Side-chain choices for an antibody against peptidyl-prolyl cis-trans isomerase C

This site on peptidyl-prolyl cis-trans isomerase C mixes oily side chains with polar ones and with exposed backbone. A binder must cover the nonpolar surface while compensating the polar groups for any water it displaces. The binder here is an antibody Fv, and every structure and outcome is computed rather than measured.

Target sequence: MSTIAASHILVEQKFEAEDLLKKLGEGESFADLAKKFSKCPSGQNGGQLGEFGKGQMVLPFEQAAFGLDVDQVSEPVQTQFGYHLILRTK

Starting design: VH: EVQLVQSGAEVKKPGSSVKVSCKASGGTFRRLVFSWVRQAPGQGLEWMGGIYLIFGAANYAQKFQGRVTITADESTSTAYMELSSLRSEDTAVYYCARLFGGNDPGIASWGQGTLVTVSS VL: NFMLTQPHSVSESPGKTVTISCTRSSGSIGSYNVYWYQQRPGSAPTTVIYRNDKRLSGVPDRFSGSIDSSSNSASLTISGLKTEDEADYYCQSGDDSTFALVFGGGTKLTVL

Modelled complex:
Amino acid sequence: MSTIAASHILVEQKFEAEDLLKKLGEGESFADLAKKFSKCPSGQNGGQLGEFGKGQMVLPFEQAAFGLDVDQVSEPVQTQFGYHLILRTK
Amino acid sequence: EVQLVQSGAEVKKPGSSVKVSCKASGGTFRRLVFSWVRQAPGQGLEWMGGIYLIFGAANYAQKFQGRVTITADESTSTAYMELSSLRSEDTAVYYCARLFGGNDPGIASWGQGTLVTVSS
Amino acid sequence: NFMLTQPHSVSESPGKTVTISCTRSSGSIGSYNVYWYQQRPGSAPTTVIYRNDKRLSGVPDRFSGSIDSSSNSASLTISGLKTEDEADYYCQSGDDSTFALVFGGGTKLTVL
């Protein structure tokens, strides 16, 4: 498979990503948390990034995203932009 | 093929700011990665910073941190670079550039360049 | 961080072959892709080589790129030199953790 789809939430500090993972485990919606907390424009659309292939995302993000099963949320992934939670959707 | 067209030359006074635009055509704008590179007269290429549009996130060379702001407007398919507190040393041609990909940090397309002259 | 060092200038006669070196100061040259740009006087740069050794569409096959791990360097080789090859040439590499671009200092090629 050359492409996947994912959503993400970007926050500045690791502890913020960890707090959001706790909220997800308590049943809060990934999309709602993205709208409320993500510092990326995609947060306005529930964190959706659409489909992407290899070579299109920054490497730590790509490696984490392609390693997820569908409907799995990653641990916090550090990039030069902060910390991401990644939800694979396809 | 992504094509990049930049705004025209500007003459600026020391202490002012300049904002250079770079309109992209072709490709899917939100997936592009832009870099800004400048070249002072008779000098080499110097990376200033870039923006990863799908994240809406910019990264800056340390030399320019605090003086440069890189943004984009998806509705007009245009990237921008603003450099503040201009000095005579900022006289250069400013290039926008599109990378091959998010983890492929080579330049696939170059803009035509924008001459910014800073003089009193 | 790292630097890329190029000779300041090289010259060679039409029809001959020239090689422009690009030496990386730290880290392995083979761990990151190298790119080459041509800039004719008064013009914007154009990309000639990407991912170490691949020619961009429209670049003549007399241009080639290579990597030498033993000298920790990349090279741009231009065979069958033509007067239109007279230009400045820049190597560039990146860091896959930051997408920062690091350029070599540039090499002026004179075709005499």
């Amino acid at each position: 498979m050359s492409t996947i789809a994912a959503s993400h939430i970007l926050v500045e500090q690791k502890f913020e990503a960890e707090d959001l993972l706790k909220k997800l485990g308590e049943g809060e919606s990934f999309a709602d948390l993205a709208k409320k907390f993500s510092k990326c424009p995609s947060g306005q659309n529930g964190g959706q990034l659409g489909e992407f292939g290899k070579g299109q995302m920054v490497l730590p993000f790509e490696q984490a995203a392609f390693g997820l099963d569908v409907d799995q949320v990653s641990e916090p992934v550090q990039t030069q932009f902060g910390y991401h939670l990644i939800l694979r959707t396809k | 093929e992504v094509q990049l067209v930049q705004s025209g030359a500007e003459v600026k006074k020391p202490g002012s700011s300049v904002k250079v635009s770079c309109k992209a055509s072709g490709g899917t704008f939100r997936r592009l990665v832009f870099s800004w590179v400048r070249q002072a007269p008779g000098q080499g290429l110097e990376w200033m910073g870039g923006i990863y549009l799908i994240f809406g996130a910019a990264n800056y060379a340390q030399k320019f941190q605090g003086r440069v702001t890189i943004t984009a407007d998806e509705s007009t398919s245009t990237a921008y670079m603003e450099l503040s507190s201009l000095r005579s040393e900022d006289t250069a041609v400013y290039y926008c550039a599109r990378l091959f990909g998010g983890n492929d940090p080579g330049i696939a397309s170059w803009g035509q360049g924008t001459l910014v002259t800073v003089s009193s | 961080n790292f630097m890329l060092t190029q000779p300041h200038s090289v010259s060679e006669s039409p029809g001959k072959t020239v090689t422009i070196s690009c030496t990386r100061s730290s880290g392995s040259i083979g761990s990151y892709n190298v790119y080459w740009y041509q800039q004719r006087p008064g013009s914007a740069p154009t990309t000639v080589i990407y991912r170490n050794d691949k020619r961009l569409s429209g670049v003549p096959d007399r241009f080639s790129g290579s990597i030498d791990s033993s000298s920790n360097s990349a090279s741009l080789t231009i065979s069958g030199l033509k007067t239109e090859d007279e230009a400045d040439y820049y190597c560039q590499s990146g860091d896959d953790s930051t997408f920062a671009l690091v350029f070599g200092g540039g090499t002026k090629l004179t075709v005499l």

Numbering is sequential along each chain. Each design is made from the current lead and compared with it, beginning with the starting design.

How does heavy-chain Y52N affect the predicted favourability of binding? It goes down. In CDR-H2, the tyrosine hydrogen-bonds to the backbone of target Q56, M57 and V58 and rests against target M57, V58 and F81. Asparagine cannot be placed with confidence, and is probably too short to cover that surface. The tyrosine stays.

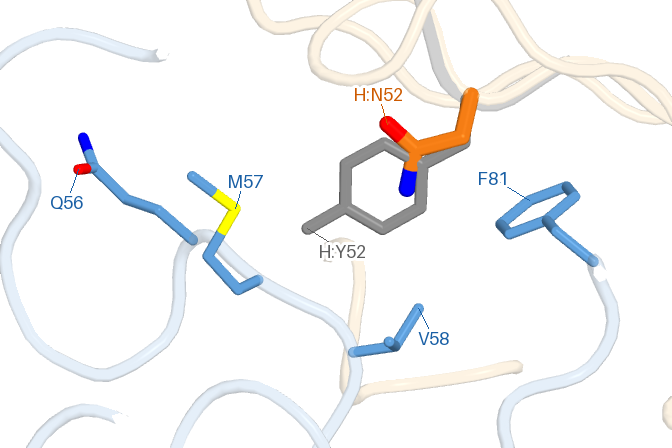
Heavy-chain Y52N, with the old side chain gray, the new one orange, and target Q56, M57, V58 and F81 blue. Each close-up shows one of several predicted models, with close polar atoms joined by dashes; the text follows the consensus of the predictions, so the two can differ.

Does heavy-chain R31Q make a better or a worse predicted binder? Neither; it stays comparable. Glutamine at this CDR-H1 position preserves arginine's hydrogen bond to the backbone of target E51 and adds one to target Q56. The extra bond may only repay the cost of shedding water, and the edit is not kept.

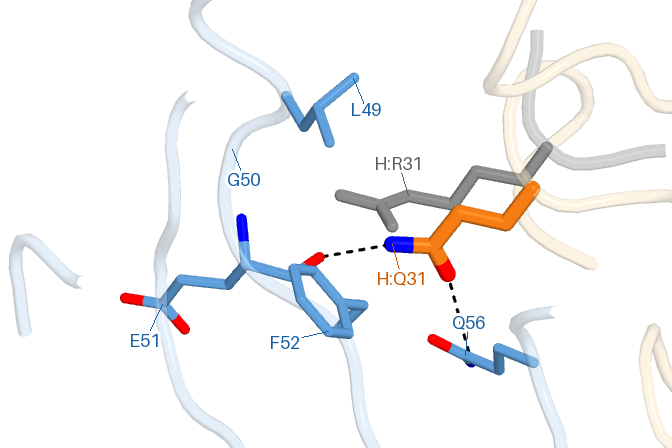
Heavy-chain R31Q with target E51, F52 and Q56.

For modelled binding, is heavy-chain R31L an upgrade or a downgrade? A large upgrade. Leucine gives up the bond to the target E51 backbone and lies against target F52. Heavy-chain R30 takes over that bond and heavy-chain G102 gains a backbone bond with target Q56, although heavy-chain F55 loses touch with target L49. The benefit may come from adding nonpolar contact while a neighbour satisfies the backbone. This design becomes the current lead.

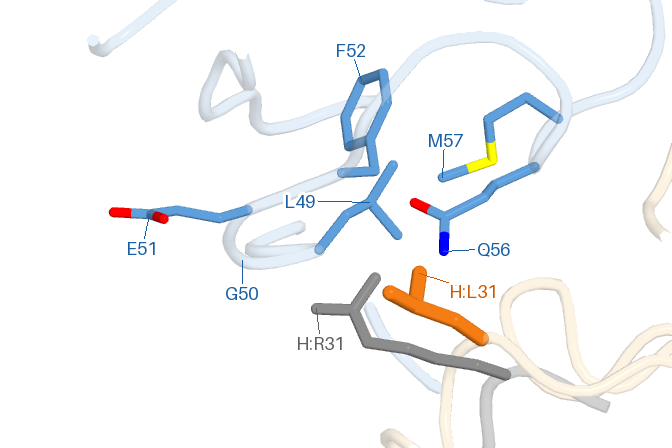
Heavy-chain R31L with target L49, E51, F52 and Q56.

Is light-chain F99Y worth pursuing? Not for binding in this design; the prediction is about the same. Either ring at this CDR-L3 position sits against target Q80, and the added hydroxyl makes no new bond to the target. The current lead keeps phenylalanine.

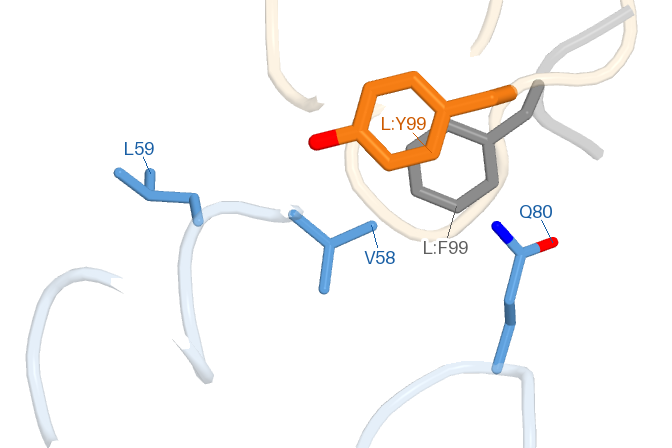
Light-chain F99Y with target V58, L59 and Q80.

What does heavy-chain G102N do to the computed favourability of binding? It falls sharply. This CDR-H3 glycine forms backbone-to-backbone hydrogen bonds with target G55 and Q56. Asparagine bonds to the target Q56 backbone and touches target Q56, M57 and V58, but the G55 bond disappears, as does the contact between heavy-chain L31 and target F52. A side chain probably disturbs the close approach that glycine allows, so glycine remains.

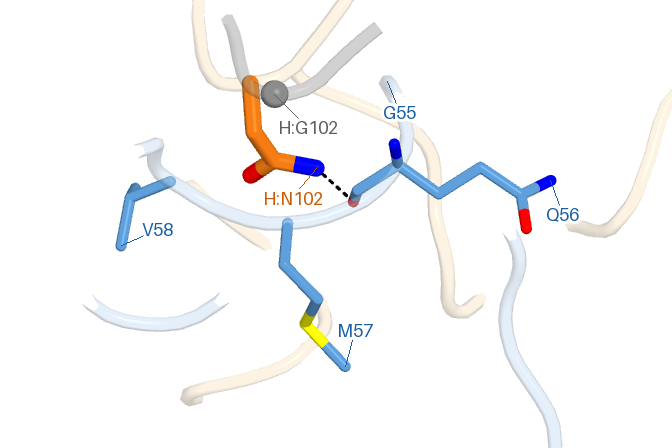
Heavy-chain G102N with target G55, Q56, M57 and V58.

Would you expect a better or a worse binder from heavy-chain F55V? A far worse one, by prediction. The CDR-H2 phenylalanine sits among target H8, M57, F61, F81 and H84, a largely aromatic pocket suited to a broad, flat ring. Valine has no reliable modelled position. It is also nonpolar, but presumably too small to fill the space, and the edit is dropped.

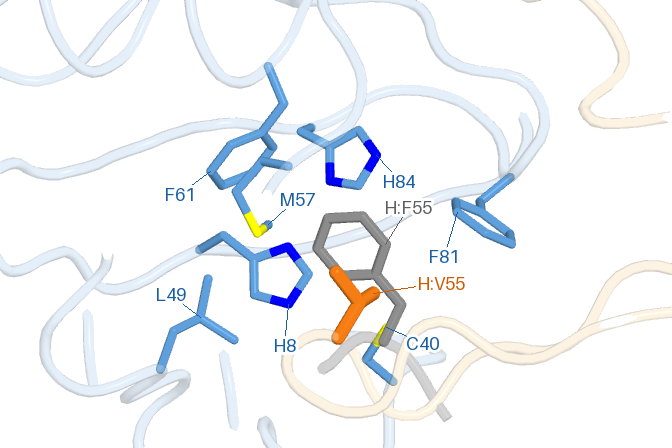
Heavy-chain F55V with target H8, M57, F61, F81 and H84.

With heavy-chain L31 now present, is heavy-chain Y52N an upgrade or a downgrade? A large predicted downgrade. In the current lead the tyrosine simply leans on target F81, and asparagine's placement is again uncertain. Losing the tyrosine hurts even without its earlier backbone bonds, which suggests that the ring itself matters. It is retained.

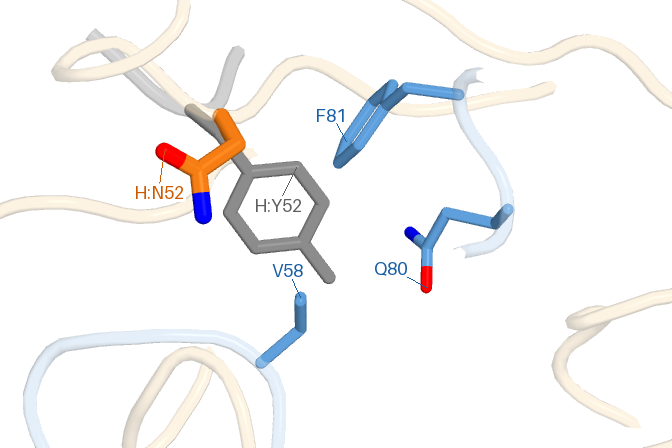
Heavy-chain Y52N with target V58, Q80 and F81.

Is heavy-chain A57M worth pursuing? Yes, it is predicted to bind better. Alanine in CDR-H2 reaches only target F81, whereas methionine also reaches target L10, so its flexible length probably covers more nonpolar surface. Heavy-chain F55 regains target L49 and heavy-chain N59 hydrogen-bonds to target Q80, while heavy-chain L31 leaves target F52. The edit joins the current lead.

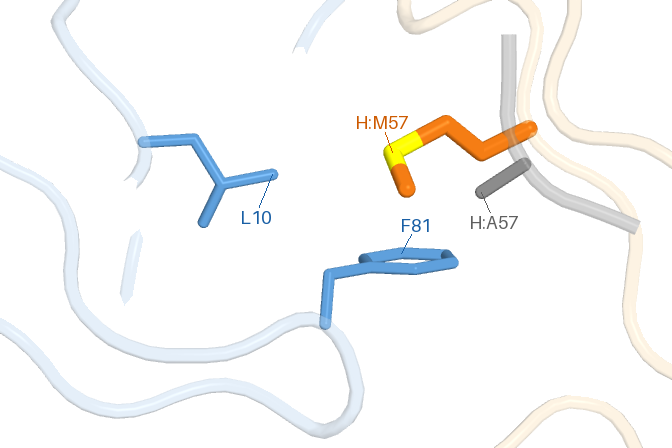
Heavy-chain A57M with target L10 and F81.

How does the modelled favourability of binding respond to heavy-chain F55Q? It drops steeply. Phenylalanine contacts target H8, L49, M57, F61, F81 and H84, while glutamine finds no dependable placement. With both a small nonpolar residue and a longer polar one faring badly, the pocket appears to need bulk and nonpolar character together. Phenylalanine stays.

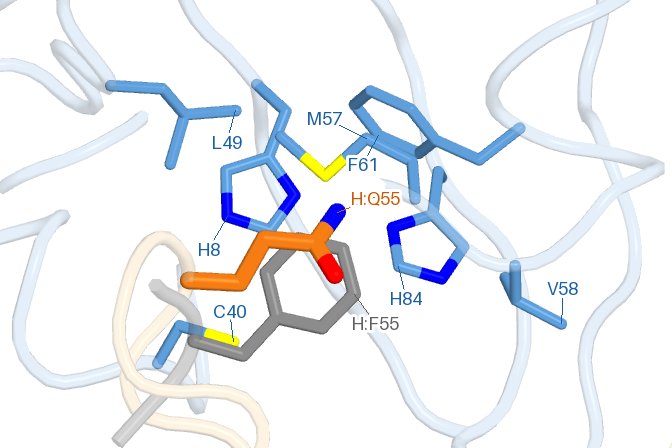
Heavy-chain F55Q with target H8, L49, M57, F61 and H84.

With heavy-chain M57 in place, does light-chain F99Y give a better or a worse binder? A better one, as computed. The ring still rests on target Q80, and the changes lie elsewhere: heavy-chain I54 meets target F52, heavy-chain M57 meets target C40, and heavy-chain N59 loses its hydrogen bond to target Q80. The same edit was neutral earlier, so its value seems to depend on how the surrounding interface settles. It is carried forward.

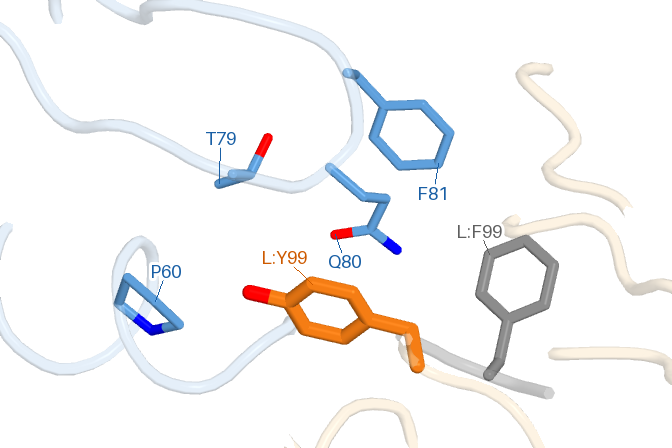
Light-chain F99Y with target P60, T79, Q80 and F81.

Is heavy-chain F34I an upgrade or a downgrade for predicted binding? An upgrade. Neither residue at this CDR-H1 position makes lasting contact with the target, so the contacts do not explain the gain. An effect on the antibody's own packing is possible. This design becomes the current lead.

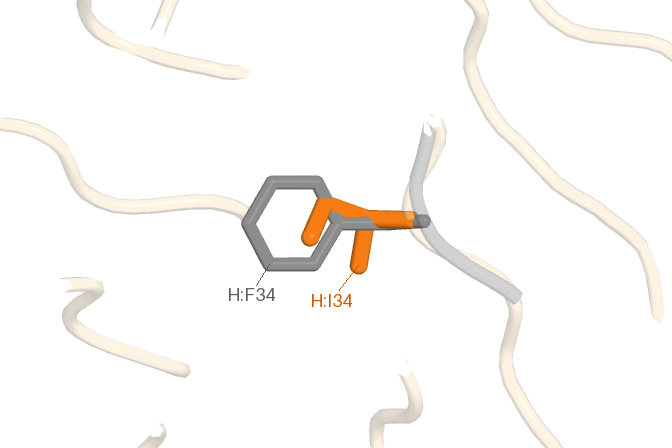
Heavy-chain F34I, with no target residue near enough to be drawn.

Does heavy-chain A58M merit pursuing? No, it is expected to bind far worse. Alanine and methionine alike only graze target F81 from this CDR-H2 position. Heavy-chain R30 gains contact with target G50, but heavy-chain I54 parts from target F52 and heavy-chain N59 from target Q80. The added bulk may shift the loop without covering useful surface, and alanine is kept.

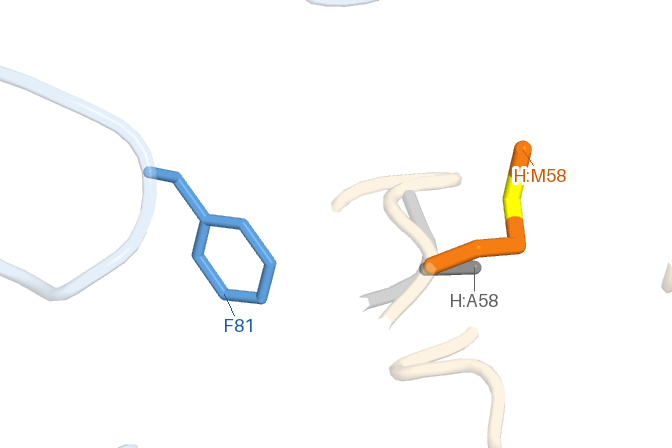
Heavy-chain A58M with target F81.

How is the predicted favourability of binding affected by light-chain Y99N? It goes down. In the current lead, tyrosine lies against both target V58 and Q80. Asparagine still touches target Q80 and adds a hydrogen bond to it, but no longer reaches V58. The bond apparently cannot replace the ring's broader coverage, so the edit is set aside.

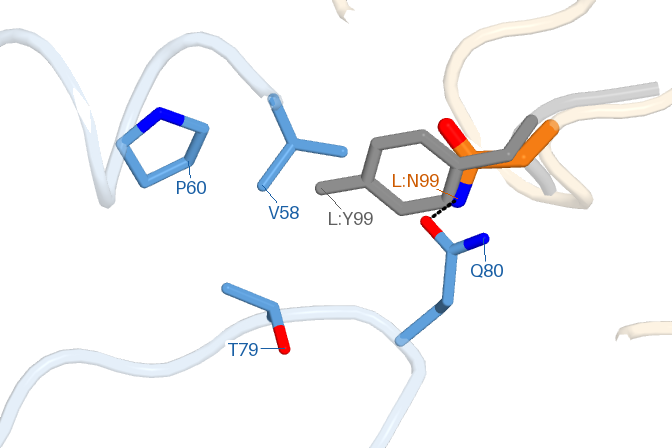
Light-chain Y99N with target V58, P60, T79 and Q80.

Does light-chain Y99T make the binder better or worse? Worse, by prediction. Threonine likewise touches and hydrogen-bonds to target Q80 while losing target V58, and heavy-chain N59 gains its own bond to target Q80. Extra polar contacts again seem a poor exchange for an aromatic ring. Tyrosine remains.

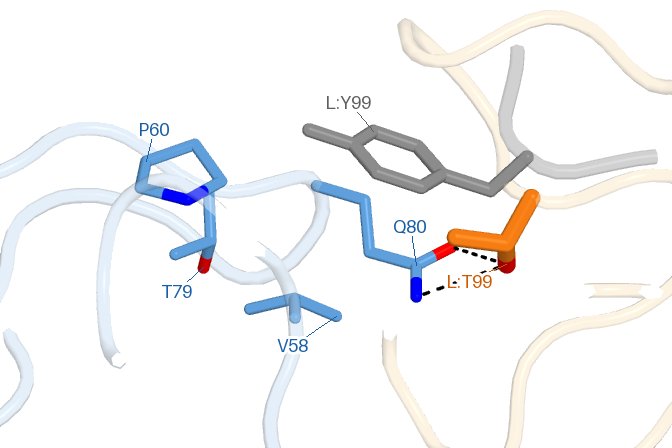
Light-chain Y99T with target V58, P60, T79 and Q80.

For computed binding, is heavy-chain I54L an upgrade or a downgrade? A large downgrade. Both isomers contact target L49, F52 and M57 from CDR-H2, so the contacts leave the loss unexplained. Isoleucine branches closer to the backbone, which may suit the local shape better. The current lead is unchanged.

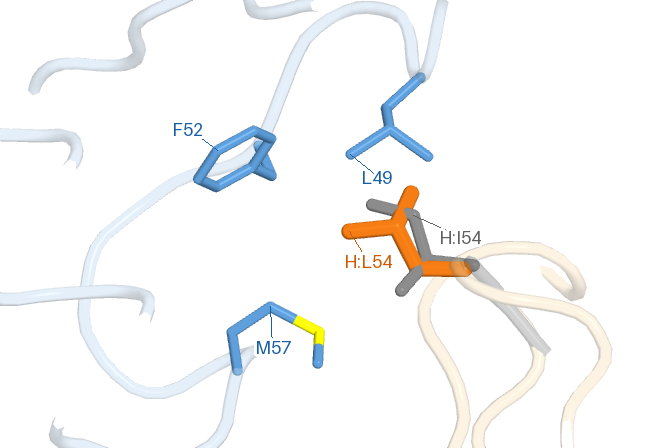
Heavy-chain I54L with target L49, F52 and M57.

The best design overall carries heavy-chain R31L/F34I/A57M and light-chain F99Y. It is predicted to bind far better than the starting design, and its interface is modelled with confidence.

Final design: VH: EVQLVQSGAEVKKPGSSVKVSCKASGGTFRLLVISWVRQAPGQGLEWMGGIYLIFGMANYAQKFQGRVTITADESTSTAYMELSSLRSEDTAVYYCARLFGGNDPGIASWGQGTLVTVSS VL: NFMLTQPHSVSESPGKTVTISCTRSSGSIGSYNVYWYQQRPGSAPTTVIYRNDKRLSGVPDRFSGSIDSSSNSASLTISGLKTEDEADYYCQSGDDSTYALVFGGGTKLTVL

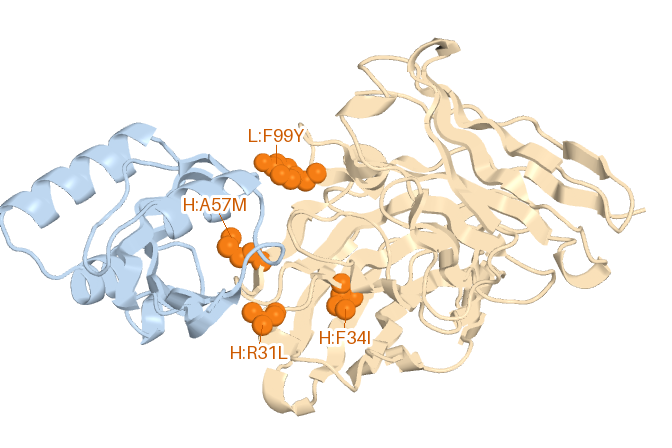
The whole final complex, with the target pale blue, the binder pale orange, and side chains that differ from the start as orange spheres.

The predictions favour a nonpolar core built on CDR-H2. Heavy-chain F55 supplies a ring for the pocket around target F61 and H84, heavy-chain Y52 covers target V58 and F81, and heavy-chain I54 fits against target L49, F52 and M57. A long, flexible methionine at heavy-chain 57 extends this core to target L10, C40 and P41. Light-chain 99 does best with a ring beside target V58 and Q80, with tyrosine matching or beating phenylalanine according to context.

Around that core, the favoured design satisfies the target's exposed backbone through heavy-chain R30, G102 and N103, with glycine preferred at 102. Leucine at heavy-chain 31 and isoleucine at heavy-chain 34 are also favoured, although neither makes steady target contact in the final model. The predictions argue against trading the interface rings for smaller or polar side chains, adding bulk at heavy-chain 58 or 102, and treating leucine as a substitute for isoleucine at heavy-chain 54.